# Mutating a nanobody against a PilZ domain-containing protein

The target is a PilZ domain-containing protein from Thalassobacillus.

Target sequence: MYYRRNEAFRYSFEPNLAAKFIANTSEQTKGELHILDISLHGMKVNLPAHPYQKGDKIFIQFMLVNQQFDVDGEIVWLKPLGKKVQAGVQLSTTESVRKQLVDQLKVYAKKKNDSAG

Starting nanobody, numbered sequentially along the chain: QVQLQESGGGLEQAGDSLRLSCAASGLTSIIGPMGWFRQAPGKEREFVAYISAFDDTTYYTNSVKGRFTISRDNAKNTVYLQMNSLKPEDTAVYYCARRTGGRTVEDEGNYAYWGQGTQVTVSS

Every structure and binding outcome described here comes from a computational prediction, and none has been measured in an experiment.

1. L27F+T28D+G102E gives a large predicted loss against the starting design. In CDR1, the binder's L27 originally lies against target S92 and hydrogen-bonds through its backbone to target K57, while T28 rests on target D72. F27 finds no lasting contact, and D28 only grazes K57. In CDR3, the backbone hydrogen bond from G102 to the backbone of target Q68 disappears with the glutamate. The binder's I31 also replaces I30 against target I22 and N24, which suggests that CDR1 has slipped. Any of these changes could contribute, and the starting design is retained.

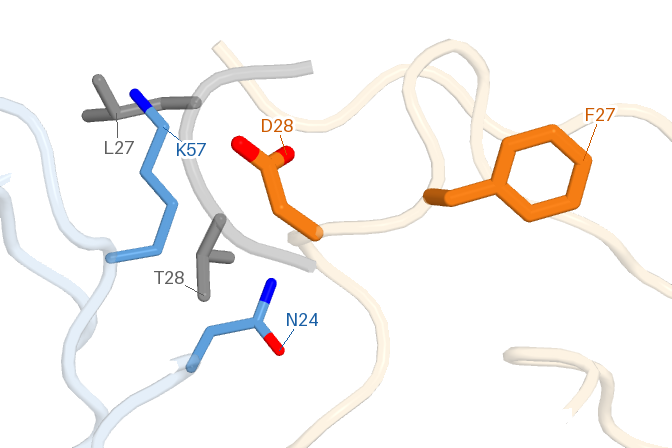
L27F and T28D near target N24 and K57, with the old binder laid onto the new pose; old side chains are gray, new ones orange and target residues blue. These views use one predicted model apiece and draw its polar contacts as dashes; the description keeps to bonds found in a majority of the models.

2. P33L+Y113H is disfavored by the calculation. Leucine at binder position 33 in CDR1 touches the same target residues as proline, F59 and D70. In CDR3, the smaller, more polar H113 gives up the tyrosine's contact with target T94. Elsewhere, the binder's A53 trades contact with target F59 for a backbone hydrogen bond to target K30, and the binder's R72 comes close to that lysine. Lost packing and these neighboring positive charges may account for the result.

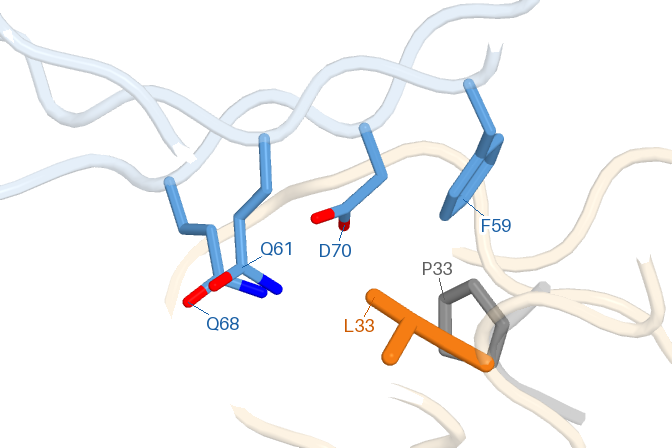
P33L with target F59, Q61, Q68 and D70.

3. With T28M+A53Q, predicted binding is greatly reduced. M28 makes no stable contact where threonine met target D72. In CDR2, Q53 keeps the alanine's contact with target F59 and extends to target I22, while the binder's I30 loses target I58. A long polar side chain may suit this hydrophobic patch poorly, although the contacts do not explain so large a loss.

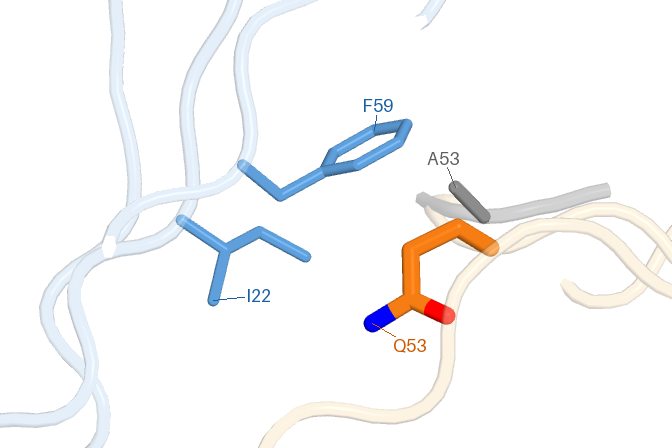
A53Q with target I22 and F59.

4. G32A+R99Y+T100E is strongly disfavored by the calculation. The model cannot place this binder with confidence, so only the old contacts are informative. The binder's G32 and R99 touch the target lightly, whereas T100 in CDR3 pairs its backbone with that of target D70 and rests against target V97. Glutamate would bring a negative charge close to both an aspartate and a hydrophobic side chain. That is a plausible cause, though the other two mutations cannot be excluded.

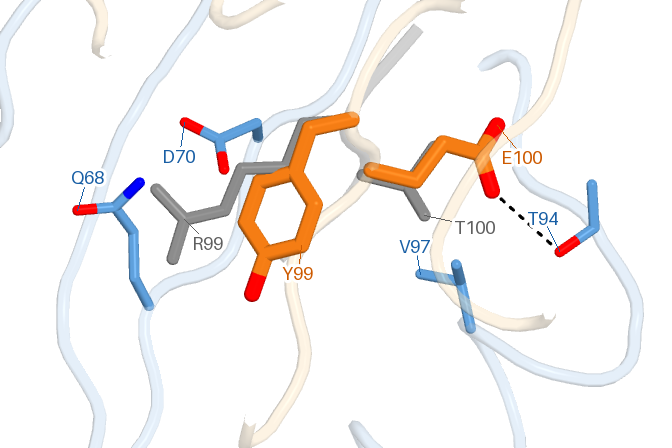
T100E and R99Y with target Q68, D70, T94 and V97.

5. R99G+R103K+Y113I, all in CDR3, is inferior by the score. The two binder arginines have little contact to lose: R99 brushes target Q68 and D70, and R103 brushes target N66. The clearer change is that I113 fails to keep the tyrosine's contact with target T94. The binder's T28 and I30 also lose target D72 and I58, respectively. As in design 2, replacing the broad tyrosine ring accompanies a predicted loss, but neither design isolates that mutation.

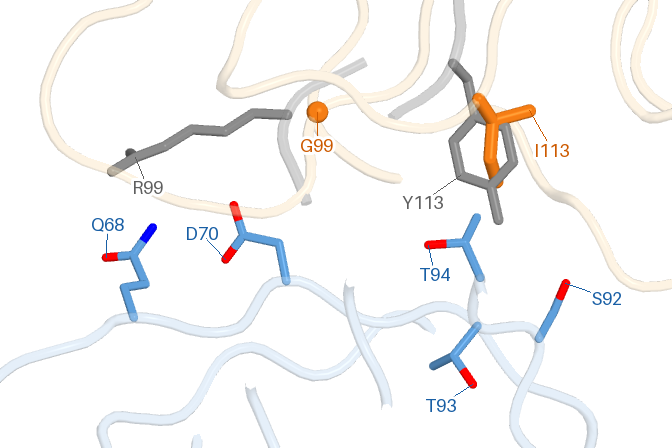
Y113I and R99G with target Q68, D70, S92, T93 and T94.

6. A112T+Y113H is expected to hurt binding considerably. The binder's A112 and Y113 both sit against target T94, and their replacements hardly reach it. Although R103 gains contact with target N66, the binder's I30 and R98 come away from target F59, and T28 from target D72. Changing this end of CDR3 may therefore disturb the seating of the whole binder. The starting design is still the best design so far.

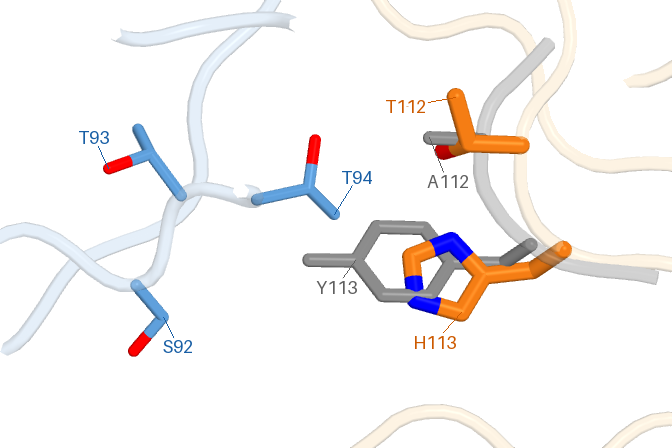
Y113H and A112T with target S92, T93 and T94.

7. R99L+T100S brings a large predicted loss. The binder's L99 is as marginal a partner for target Q68 and D70 as the arginine was. S100 preserves the backbone pairing with D70, but serine lacks threonine's methyl group and no longer meets target V97. Threonine also favors an extended backbone more than serine does. Both properties could matter here, though the loss cannot be separated from the removal of the arginine's charge.

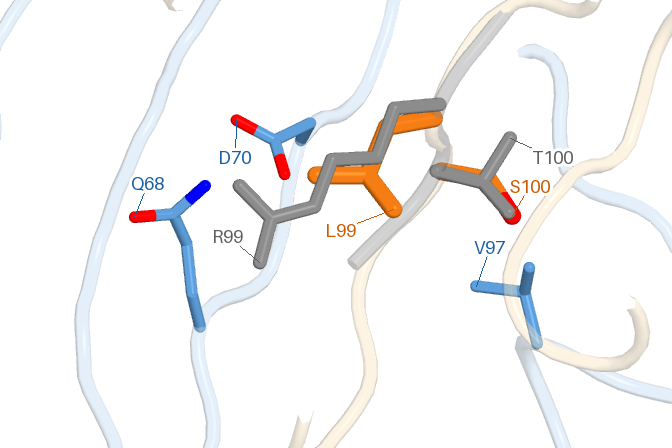
T100S and R99L with target Q68, D70 and V97.

8. S52D+G101V is favored by the calculation. Binder position 52 in CDR2 has no persistent target contact before or after the mutation. In CDR3, G101 offered a backbone hydrogen bond to target D70. V101 gives up that bond but sets its branched hydrophobic side chain against target F69 and Q100. The binder's G102 gains a backbone hydrogen bond to target Q67, and R103 settles against target M63 and Q68, although I30 loses target F59. The valine is the likelier source of the gain, since it covers surface that glycine cannot. Both mutations are carried forward in the new best design so far.

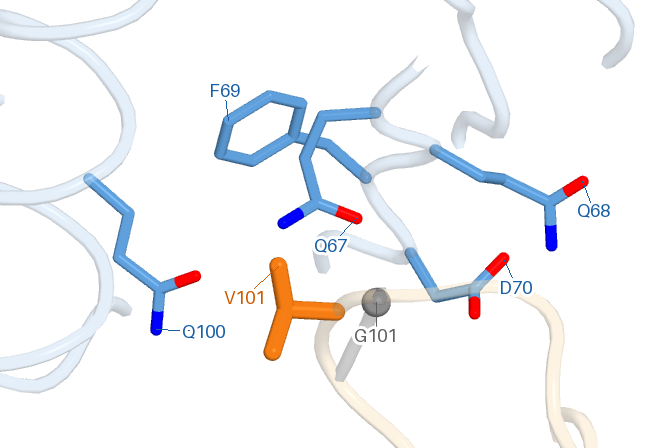
G101V with target Q67, Q68, F69, D70 and Q100.

9. F54W+V101H+A112S reduces predicted binding relative to design 8. In CDR2, the binder's F54 spans target K20, F21, I22, F59 and Q61. Tryptophan keeps the K20 to I22 side of this patch and adds a backbone hydrogen bond to target K30, but leaves F59 and Q61. H101 still meets target F69 and Q100, yet the binder's G102 and R103 lose their recent contacts with target Q67 and Q68, respectively. S112 adds a hydrogen bond to target T94. The added polar contacts apparently do not make up for the poorer fit elsewhere.

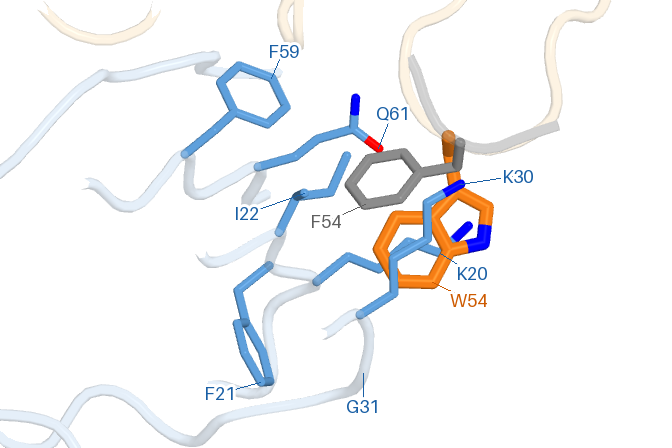
F54W with target K20, F21, I22, K30, G31, F59 and Q61.

10. I30T+P33N+R99W yields a predicted gain over design 8. In CDR1, the smaller T30 keeps target I22 and exchanges target A23 and N24 for F59. Its neighbor S29 now touches A23 and hydrogen-bonds to the backbone of I22. N33 donates a hydrogen bond to target D70, which proline cannot do, and the binder's T28 gains one to target D72. In CDR3, R99 forms a salt bridge with D70 in design 8; W99 instead lies across target Q68 and D70 and hydrogen-bonds to the Q68 backbone. These gains seem to outweigh the departure of the binder's A53 and R98 from F59, and of R103 from target M63. No single mutation can be credited, and all three pass into the new best design so far.

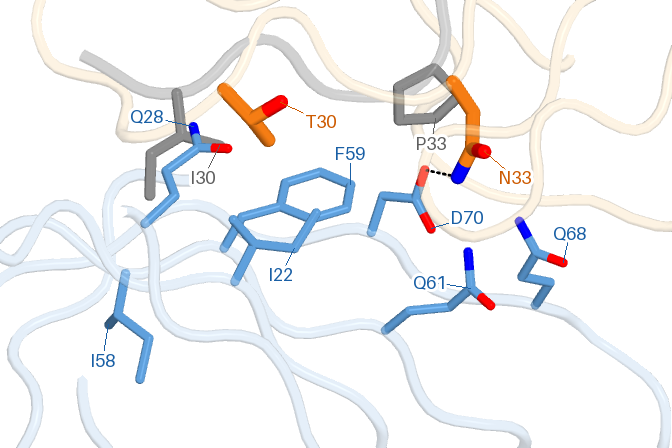
I30T and P33N with target I22, Q28, I58, F59, Q61, Q68 and D70.

11. N33M+R98G+T100S is far inferior to design 10 by the score. No reliable pose emerges. The mutations remove the binder's N33 amide that bonds to target D70, the R98 charge that forms a salt bridge with target D72, and the T100 methyl group that probably meets target V97. Stripping away so much of the complement to these acidic residues and their surroundings could well undo the pose, though the share of each mutation is unknown.

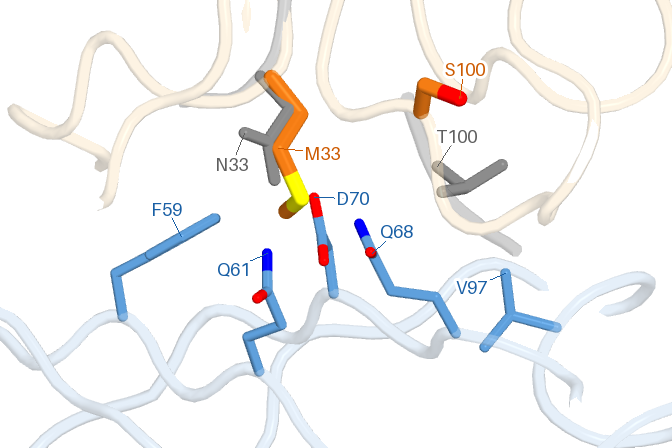
N33M and T100S near target F59, Q61, Q68, D70 and V97, with the variant laid onto the earlier design's pose.

12. T57S+T104S leaves predicted binding essentially unchanged. Neither binder position, 57 in CDR2 or 104 in CDR3, makes sustained contact with the target as threonine or as serine. Removing a methyl group appears to cost little where it has no target surface to cover. Design 10 remains the best design so far.

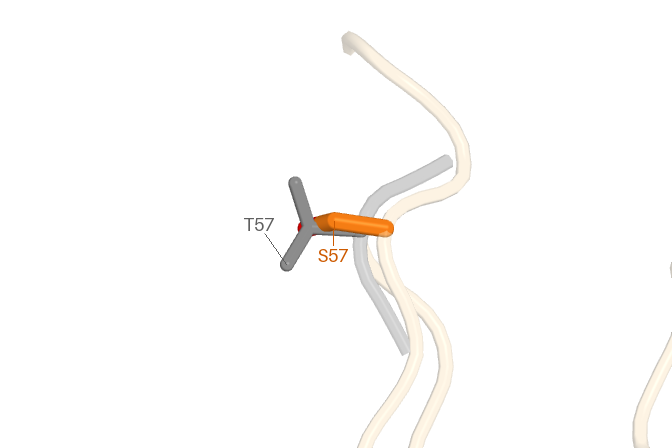
T57S, with no target residue close enough to be drawn.

13. T28I+G109N+A112G improves predicted binding. The binder's T28 loses its hydrogen bond to target D72, and I28 only skims that residue and target K57. In CDR3, position 109 stays clear of the target, and G112 gives up the alanine's faint contact with target T94. The visible gain is that the binder's A53 returns to target F59. The contacts do not explain the improvement well, and an indirect effect on loop shape is possible. All three mutations are kept, making this the best design so far.

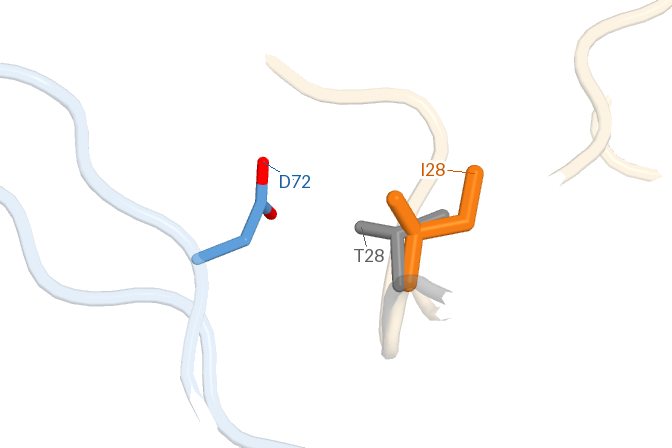
T28I with target D72.

14. N33Q+F54I is expected to hurt binding relative to design 13. The binder's Q33 still hydrogen-bonds to target D70, but W99 loses its packing against target Q68. I54 retains target F59 and Q61 while abandoning target K20, F21 and I22 and the backbone hydrogen bond to target K30. The binder's A53 also leaves F59. Isoleucine keeps the side of the patch that tryptophan lost in design 9, which suggests that the phenyl ring has the right size and shape to bridge both sides.

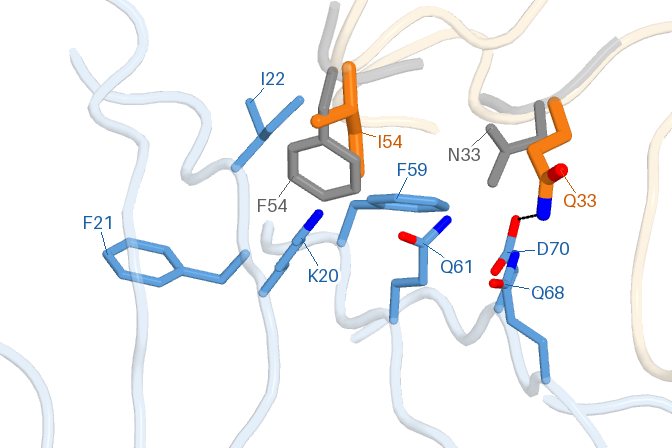
F54I and N33Q with target K20, F21, I22, F59, Q61, Q68 and D70.

15. S29G+N33D+F54Y produces a large predicted loss. The pose is too uncertain for new contacts to be read. In design 13, the binder's S29 nestles among target A23, N24, K57 and I58 and hydrogen-bonds to the backbones of target I22 and F59. Glycine removes that side chain and may loosen CDR1. D33 would face target D70 with a negative charge in place of a hydrogen-bond donor, and Y54 adds a hydroxyl to a well-fitted ring. Charge repulsion is a reasonable suspect, but it is not tested alone.

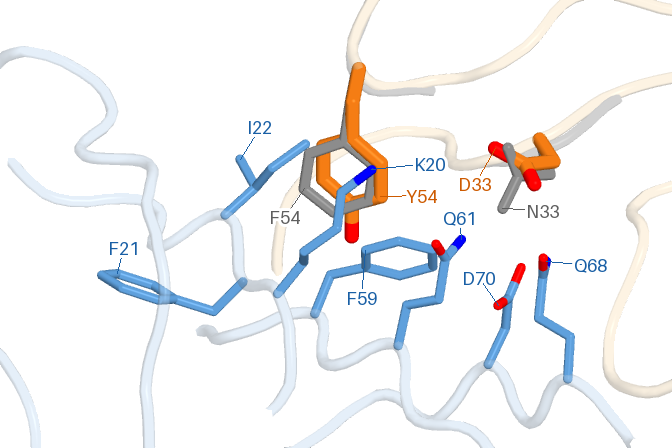
F54Y and N33D near target K20, F21, I22, F59, Q61, Q68 and D70, with the variant laid onto the earlier design's pose.

16. The calculation disfavors I28N+N33L+F54W. The binder's N28 makes firmer contact with target K57 than isoleucine did. L33, however, cannot hydrogen-bond to target D70 and sits only loosely beside it. W54 reaches toward target K30 and G31 and, as in design 9, lets go of target F59 and Q61. The lost hydrogen bond and the shifted ring are both plausible costs.

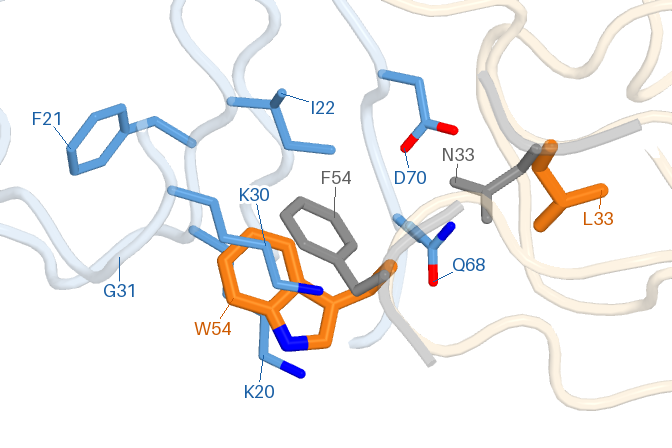
F54W and N33L with target K20, F21, I22, K30, G31, Q68 and D70.

17. For N33D+W99P+T100S, predicted binding is sharply reduced. The model places the binder's D33 close to target D70, supporting the repulsion suspected in design 15. P99 loses the tryptophan's hydrogen bond and broad contact with target Q68, and scarcely touches D70. S100 again keeps the backbone pairing but loses target V97. CDR1 also rearranges: L27 gains target E74 and S92, and I28 gains target D72, while S29 loses target I22, N24 and Q28. Each mutation has a credible drawback, so none can be singled out.

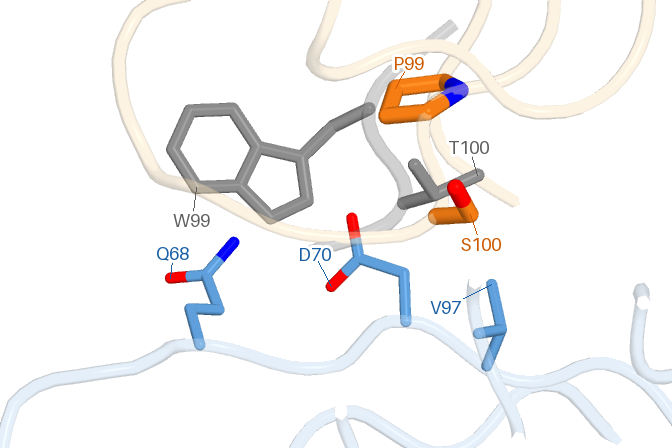
T100S and W99P with target Q68, D70 and V97.

18. S29A+F54Y scores about level with design 13. The binder's A29 loses the serine's hydrogen bonds to the backbones of target I22 and F59, but stays among target A23, N24, K57 and I58 and keeps its backbone bond to target Q28. Y54 holds target K20, I22 and K30 while losing F21, F59 and Q61. The binder's I28 gains contact with target D72, and N33 a hydrogen bond to target Q61, which may compensate. The serine hydroxyl and the full span of F54 thus appear dispensable in this combination, and tyrosine alone is unlikely to explain design 15. Neither mutation is adopted.

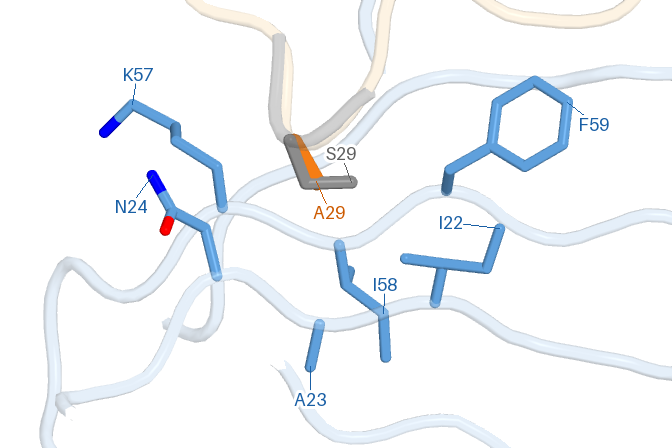
S29A with target I22, A23, N24, K57, I58 and F59.

The best design overall is design 13, which carries T28I+I30T+P33N+S52D+R99W+G101V+G109N+A112G. Its interface is modelled with confidence, and it is far superior to the starting design by the score.

Final sequence: QVQLQESGGGLEQAGDSLRLSCAASGLISTIGNMGWFRQAPGKEREFVAYIDAFDDTTYYTNSVKGRFTISRDNAKNTVYLQMNSLKPEDTAVYYCARWTVGRTVEDENNYGYWGQGTQVTVSS

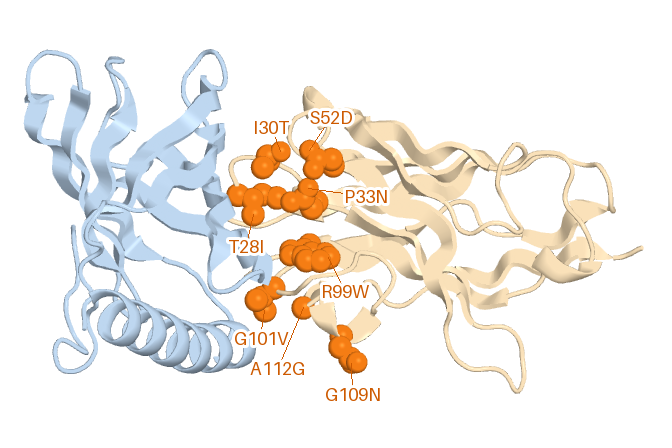
The whole final complex, with the target pale blue, the binder pale orange and the side chains that differ from the start shown as orange spheres.

The predictions favor a binder whose CDR3 runs along the target strand from Q68 to D72. Binder positions 100 and 102 supply backbone pairing, with threonine at 100 also covering target V97 and glycine retained at 102. Around them, the preferred residues are arginine at 98 for target D72, tryptophan at 99 over target Q68 and D70, and valine at 101 against target F69 and Q100. At the edges, the binder's R103 meets target N66 and Q67, and Y113 covers target T94.

On the neighboring patch around target I22 and F59, the predictions favor small binder residues: serine or possibly alanine at 29, threonine at 30 and alanine at 53. Position 54 suits phenylalanine, with tyrosine tolerated in one combination, and position 33 suits a short neutral hydrogen-bond donor, asparagine, facing target D70. The calculation disfavors designs with an acidic residue near D70, tryptophan or isoleucine at 54, or replacements for the binder's T100 or Y113. Because mutations were always made in groups, these preferences for individual positions remain inferences.